# Reading a nanobody interface, change by change

The target is a MIP18 family-like domain-containing protein from Methanobrevibacter.

Target sequence: MSEDIVSDIRNAIYPVLDPHMGISVIDMGIVQSIDVNDGVADIVIKPTNPACMSITRVAVQVKELAGRVEGVDKVHVKIIEHAMADTLNEMINRD

Starting nanobody, numbered sequentially rather than by an antibody scheme: QVQLVESGGGLVQAGGSLRLSCGASGTIDSLALMGWYRQASGKQRELVASILDNGYAEYADSVKGRFTISRDNAKNTVYLQMNSLKPEDTAVYYCKAIEFDPDLLYEYWGQGTQVTVSS

In silico complex, binder last:
């Protein structure tokens, strides 16, 4: 069940591209993990460069597309290994 | 700060076409996503179509093959070409944009434009 939802999320966010390389964030390894518990999707993303501000665009697009998947009630995106991670995570996950 | 202005709504007979436009004022290069939502009387607002800054478009199943979303990044404008309109497409159509500027991460909505499809 949760494996099927995780696969659906991965497919849904595949069109999100790294803005510099034009390659899917899935293929780039930017998406580190996808976990779903009780309809809450927790997605961890890691920029290729710890100062890259384009990660905010990626995070927004990931959150929006993942939230459209059936069985997903809420999306929490966590940016790791970024110089401004705490600030960005607060902004991205604001409801 | 972004302001969204929709235009192109109106009354049309079933089978007809309309083209909606949504212009973003304030000249902004950071819009991560733009899209169209609609709300029929007494119903919840629903996604119609969205488009990423990379051109990837997504459509509600009910409009696939009939509606086309497109984006002119130079004008910060999104369009919705609506063909083969049906009475069930009657709704207020809202433009949405999401800014990804880290200091000003905002979700923006337009005022809405009425589309009425008569049988």
């Amino acid at each position: 069940m949760s494996e099927d939802i995780v696969s659906d999320i991965r497919n849904a966010i595949y069109p999100v591209l790294d803005p510099h390389m034009g390659i899917s964030v899935i293929d780039m390894g930017i998406v580190q993990s996808i976990d779903v518990n009780d309809g809450v999707a927790d997605i961890v993303i890691k920029p290729t460069n710890p100062a890259c501000m384009s990660i905010t665009r990626v995070a927004v697009q990931v959150k929006e597309l993942a939230g459209r998947v059936e069985g997903v009630d809420k999306v929490h995106v966590k940016i790791i290994e970024h110089a401004m991670a705490d600030t960005l995570n607060e902004m991205i996950n604001r409801d | 700060q972004v302001q969204l202005v929709e235009s192109g709504g109106g009354l049309v007979q079933a089978g007809g076409s309309l083209r909606l436009s949504c212009g973003a004022s304030g000249t902004i290069d950071s819009l991560a996503l733009m899209g169209w939502y609609r709300q029929a009387s007494g119903k919840q607002r629903e996604l119609v179509a969205s488009i990423l800054d990379n051109g990837y478009a997504e459509y509600a199943d009910s409009v696939k093959g009939r509606f086309t979303i497109s984006r002119d990044n130079a004008k910060n404008t999104v369009y919705l070409q609506m063909n083969s309109l049906k009475p069930e497409d009657t709704a207020v159509y809202y433009c949405k944009a999401i800014e990804f500027d880290p200091d000003l991460l905002y979700e923006y909505w337009g005022q809405g434009t009425q589309v009425t499809v008569s049988s």

All structures and binding outcomes here are computed predictions, with no measurements behind them.

## Trial 1

Q: Is the binder predicted to hold the target more tightly after changing Asp53 to Ser in CDR2?

A: No; predicted binding is far weaker. Asp53 forms a salt bridge with the target's Arg57 and a hydrogen bond to its Gln61, whereas the Ser variant cannot be placed reliably on the target. A short, neutral side chain probably cannot replace those interactions. The starting design stays.

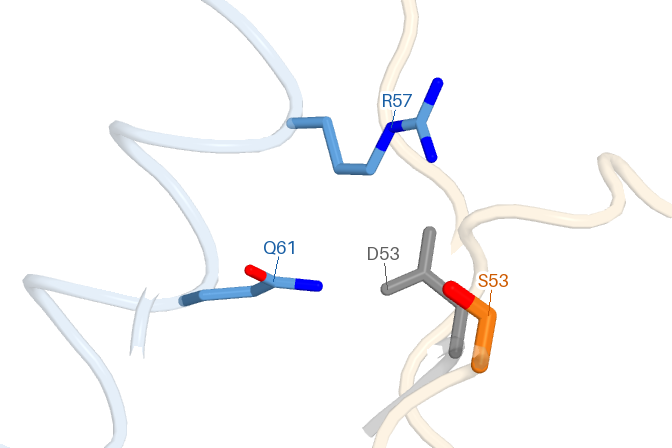
Asp53 (gray) to Ser (orange), overlaid on the earlier pose, with target Arg57 and Gln61 in blue. Only one of the repeated predictions is pictured each time, with dashes for its possible hydrogen bonds; a bond that most other predictions lack is treated as absent in the text.

## Trial 2

Q: Does changing Asp103 to Phe in CDR3 improve the binder's predicted affinity?

A: No, predicted affinity is about steady. Asp103 only grazes the target's Met91, while Phe rests against its Met84. The new nonpolar contact brings no evident net benefit, and the change is not kept.

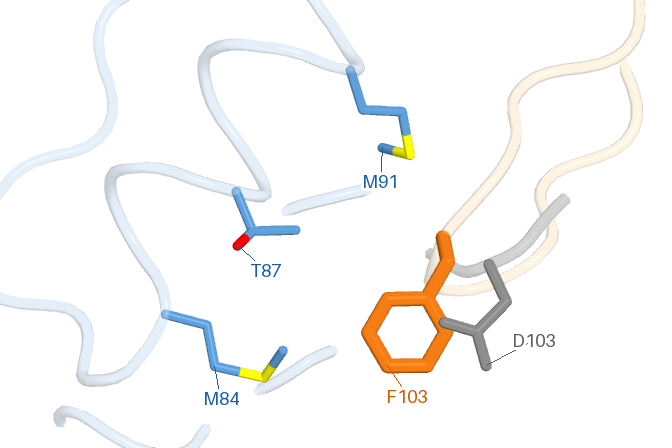
Asp103 to Phe, with target Met84, Thr87 and Met91.

## Trial 3

Q: Would changing Asp103 to Asn make the binder a stronger or a weaker candidate?

A: Stronger, by prediction. Like Asp, Asn makes only glancing contact with the target's Met91, so the contacts do not explain the gain. Losing the charge while staying small and polar may help, since Phe also removes the charge and gains nothing. Asn103 is carried forward.

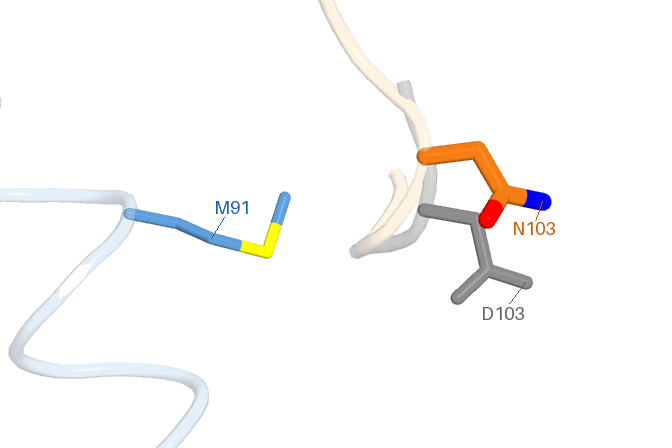
Asp103 to Asn, with target Met91.

## Trial 4

Q: With Asn103 in place, does the binder lose or gain predicted affinity on changing Asp53 to Ser?

A: It loses a great deal. The bonds from Asp53 to the target's Arg57 and Gln61 again give way to a complex too uncertain to interpret. Asn103 apparently cannot compensate, and Asp53 stays.

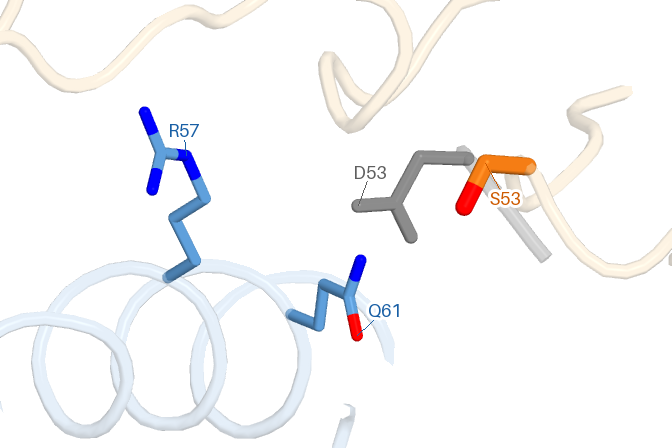
Asp53 to Ser, with target Arg57 and Gln61.

## Trial 5

Q: In predicted binding, is Phe100 to Tyr in CDR3 an improvement or a regression over the best design so far?

A: A regression. Phe100 lies against the target's Thr56 and Arg57, with a backbone hydrogen bond to Thr56. Tyr keeps that bond and the Arg57 contact and adds a hydrogen bond to Arg57, but loses the packing against Thr56. The site seems to prefer a wholly nonpolar ring, and Phe remains.

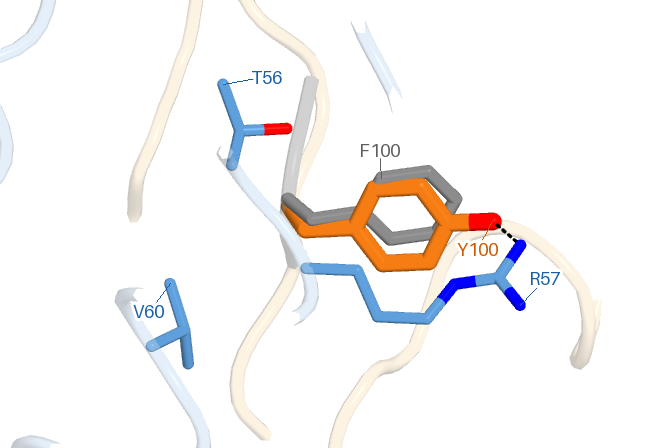
Phe100 to Tyr, with target Thr56, Arg57 and Val60.

## Trial 6

Q: Does changing Leu52 to Phe in CDR2 give tighter modelled binding than the best design so far?

A: No; modelled binding is much weaker. Leu52 sits against the target's Gln61, and with Phe no dependable binding arrangement emerges. The larger, rigid ring may crowd this spot beside the binder's Asp53. Leu is retained.

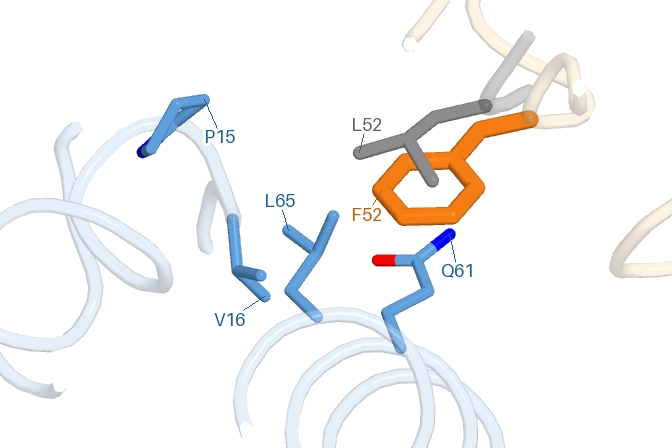
Leu52 to Phe, with target Pro15, Val16, Gln61 and Leu65.

## Trial 7

Q: Does the binder's computed affinity improve on changing Asp53 to Gly?

A: No, computed affinity drops sharply. Gly has no side chain to reach the target's Arg57 or Gln61, and the variant's position on the target is uncertain. As with Ser, losing the carboxylate is the likely cause, and the change is dropped.

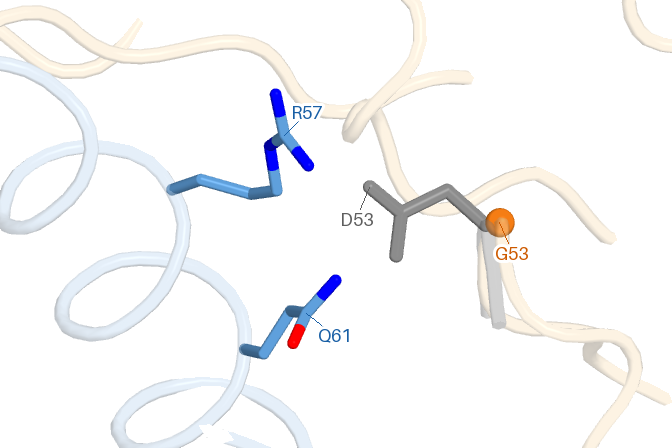
Asp53 to Gly, overlaid on the earlier pose, with target Arg57 and Gln61.

## Trial 8

Q: Would changing Leu104 to Gly in CDR3 give a stronger or a weaker candidate?

A: Stronger, the prediction suggests. Both residues merely brush the target's Met91, but elsewhere the binder's Ser30 gains a backbone hydrogen bond to target Arg57. Gly may let the loop bend so that the binder settles more favorably. Gly104 joins Asn103 in the best design so far.

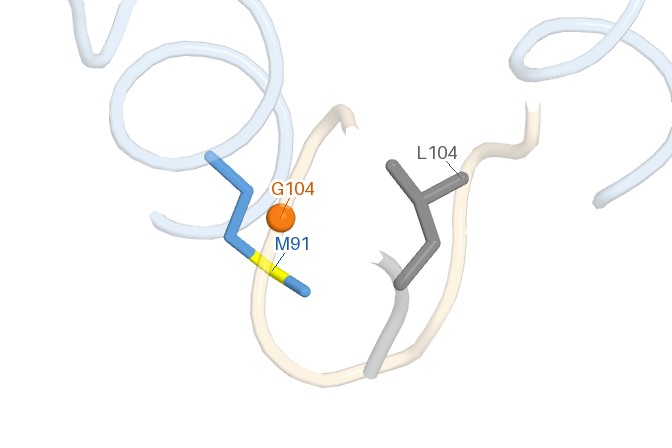
Leu104 to Gly, with the earlier binder overlaid on the new pose beside target Met91.

## Trial 9

Q: Does changing the binder's Asp53 to Gln lose or gain affinity in the model?

A: It loses modelled affinity. Gln still lies against the target's Arg57, but a hydrogen bond replaces the salt bridge and the bond to target Gln61 disappears. The binder also loses the Ser30 bond to Arg57 and the salt bridge from its Lys96 to target Glu64. Gln fares less badly than Ser or Gly, perhaps because it still reaches Arg57, but Asp stays.

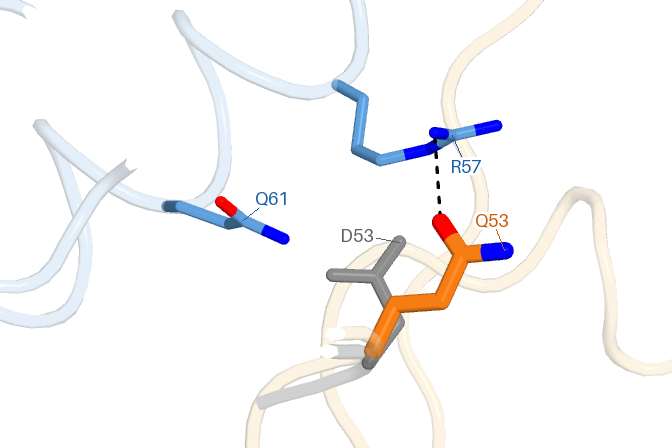
Asp53 to Gln, with target Arg57 and Gln61.

## Trial 10

Q: For expected binding, is Glu58 to Val in CDR2 an improvement or a regression?

A: A regression. Glu58 makes a salt bridge with the target's Arg68, whereas Val simply nestles against that residue and target Leu65. The binder's Ser50 also loses its hydrogen bond to Arg68, and its Lys96 the salt bridge to target Glu64. Nonpolar packing seems a poor exchange for these polar links, so Glu remains.

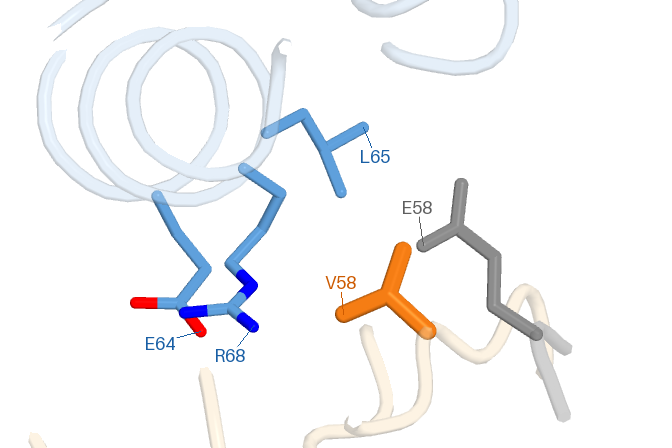
Glu58 to Val, with target Glu64, Leu65 and Arg68.

## Trial 11

Q: Is binding predicted to be tighter after changing Leu33 to Met in CDR1?

A: Yes, predicted binding is tighter. Leu33 contacts the target's Glu64, and the longer, more flexible Met reaches its Leu65 as well. The binder's Lys96 loses its salt bridge to Glu64 and its Ile98 leaves target Val60, while its Glu107 no longer sits near the similarly charged Glu64. Broader packing and less repulsion may outweigh the losses. Met33 is carried forward.

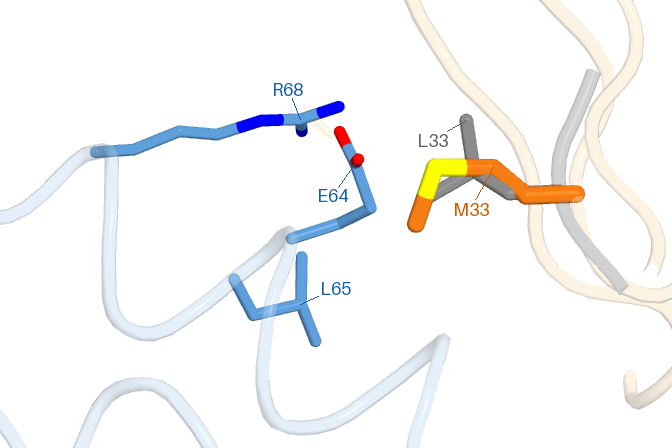
Leu33 to Met, with target Glu64, Leu65 and Arg68.

## Trial 12

Q: Would the binder be a stronger or a weaker candidate after changing Ala32 to Val in CDR1?

A: Far weaker, by prediction. Val keeps Ala's contact with target Arg57 and backbone hydrogen bond to target Gln61, and also reaches target Val60. However, Arg57 loses its hydrogen bond with the binder's Ser30 and a salt bridge with the binder's Glu99, and the backbone bond between binder Phe100 and target Thr56 goes too. The branched side chain probably displaces its neighbors. Ala stays.

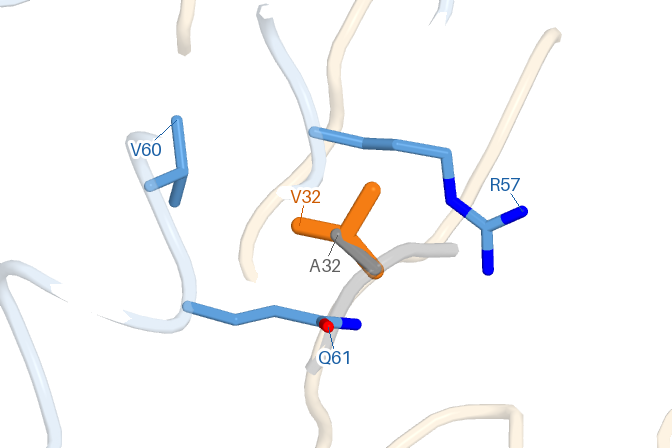
Ala32 to Val, with target Arg57, Val60 and Gln61.

## Trial 13

Q: Relative to the best design so far, does changing Asp101 to Arg in CDR3 lose or gain predicted affinity?

A: It loses predicted affinity. Asp101 lightly touches the target's Thr56 and Met91, and Arg only Met91. Elsewhere, the binder's Ser30 and Glu99 lose their links to target Arg57, and its Glu107 again approaches target Glu64. The effect is probably indirect, through a shifted loop. The change is not kept.

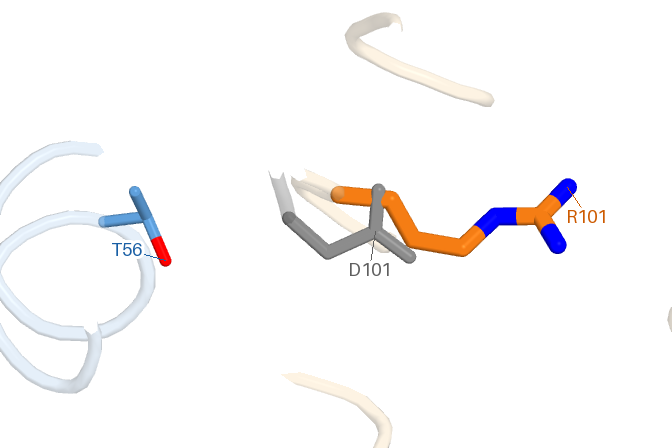
Asp101 to Arg, with target Thr56.

## Trial 14

Q: In computed binding, is Tyr56 to Arg in CDR2 an improvement or a regression?

A: A large regression. Tyr56 rests on the target's Pro15, while the Arg variant yields no trustworthy model of the complex. Aromatic rings stack well against proline, and a flexible, charged side chain is probably a poor substitute. Tyr is retained.

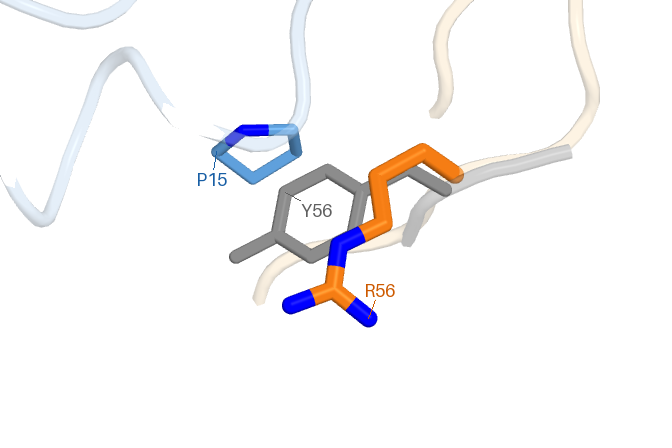
Tyr56 to Arg, with target Pro15.

## Trial 15

Q: Does changing the binder's Asp101 to His give tighter predicted binding?

A: No; predicted binding is weaker. His keeps the faint contact with target Met91 but not the one with target Thr56. As with Arg, the binder's Ala32 and Ile98 gain contact with target Val60 while its Ser30 and Glu99 let go of target Arg57. This shared pattern suggests that Asp101 helps position CDR3, and it stays.

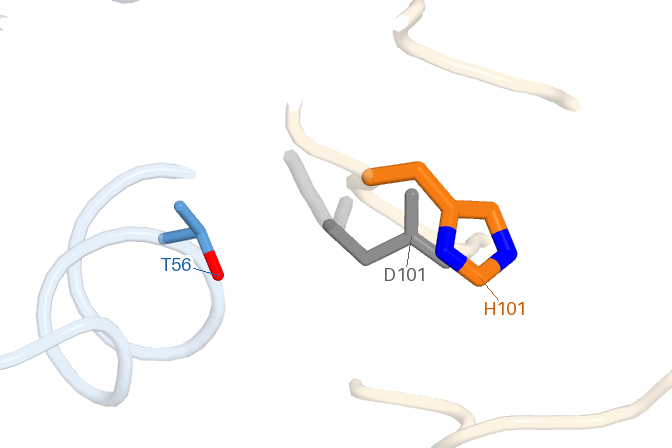
Asp101 to His, with target Thr56.

## Trial 16

Q: Does changing Gly104 to Thr improve the binder's expected affinity?

A: No, expected affinity drops steeply. Gly skims the target's Met91, and Thr adds only a slight touch on its Arg94. Meanwhile the binder's Phe100 loses its backbone bond to target Thr56 and its contact with target Ala59, and binder Leu105 leaves target Ile92. Since Gly also beats Leu here, the loop may need a shape that side chains hinder. Gly remains.

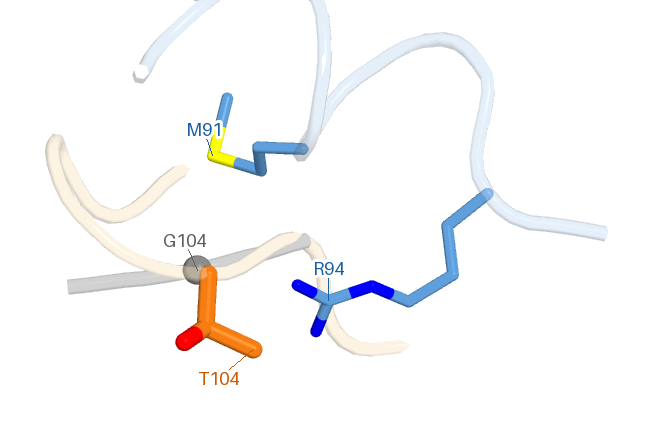
Gly104 to Thr, with target Met91 and Arg94.

## The resulting design and what the target favors

The best design overall carries Leu33 to Met, Asp103 to Asn and Leu104 to Gly. It is predicted to bind far better than the start, with a confidently modelled interface.

Final sequence: QVQLVESGGGLVQAGGSLRLSCGASGTIDSLAMMGWYRQASGKQRELVASILDNGYAEYADSVKGRFTISRDNAKNTVYLQMNSLKPEDTAVYYCKAIEFDPNGLYEYWGQGTQVTVSS

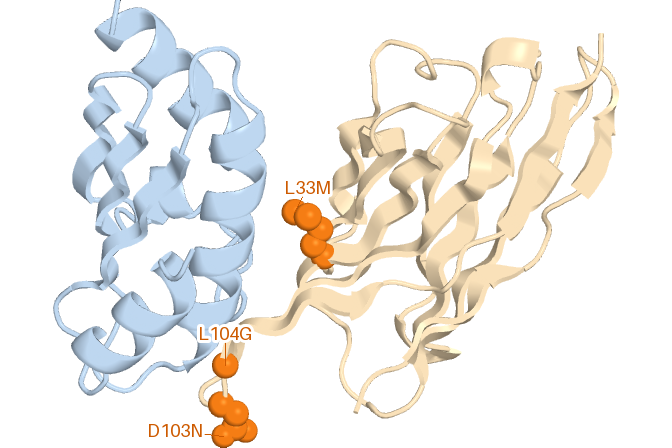
The final complex, with the target pale blue, the binder pale orange and the changed side chains as orange spheres.

The predictions favor acidic partners for the target's helical arginines: binder Asp53 for Arg57 and binder Glu58 for Arg68. Every neutral replacement tried at these positions does worse. They also favor an aromatic Tyr56 against target Pro15, a moderately sized Leu52 against target Gln61, and a flexible Met33 reaching target Glu64 and Leu65. The binder's nonpolar Phe100 ends up in a hydrophobic patch that includes the target's Ala59, Val60, Leu88, Met91 and Ile92.

Where CDR3 hardly meets the target, the predictions prefer Asp101, Asn103 and Gly104, possibly for their effects on the loop itself. They disfavor added bulk at binder positions 32, 52 and 104, a hydroxyl on the ring at 100, and Arg at 56 or 101. Against this target, a new contact appears to be worth little if it disturbs the polar network around the two arginines.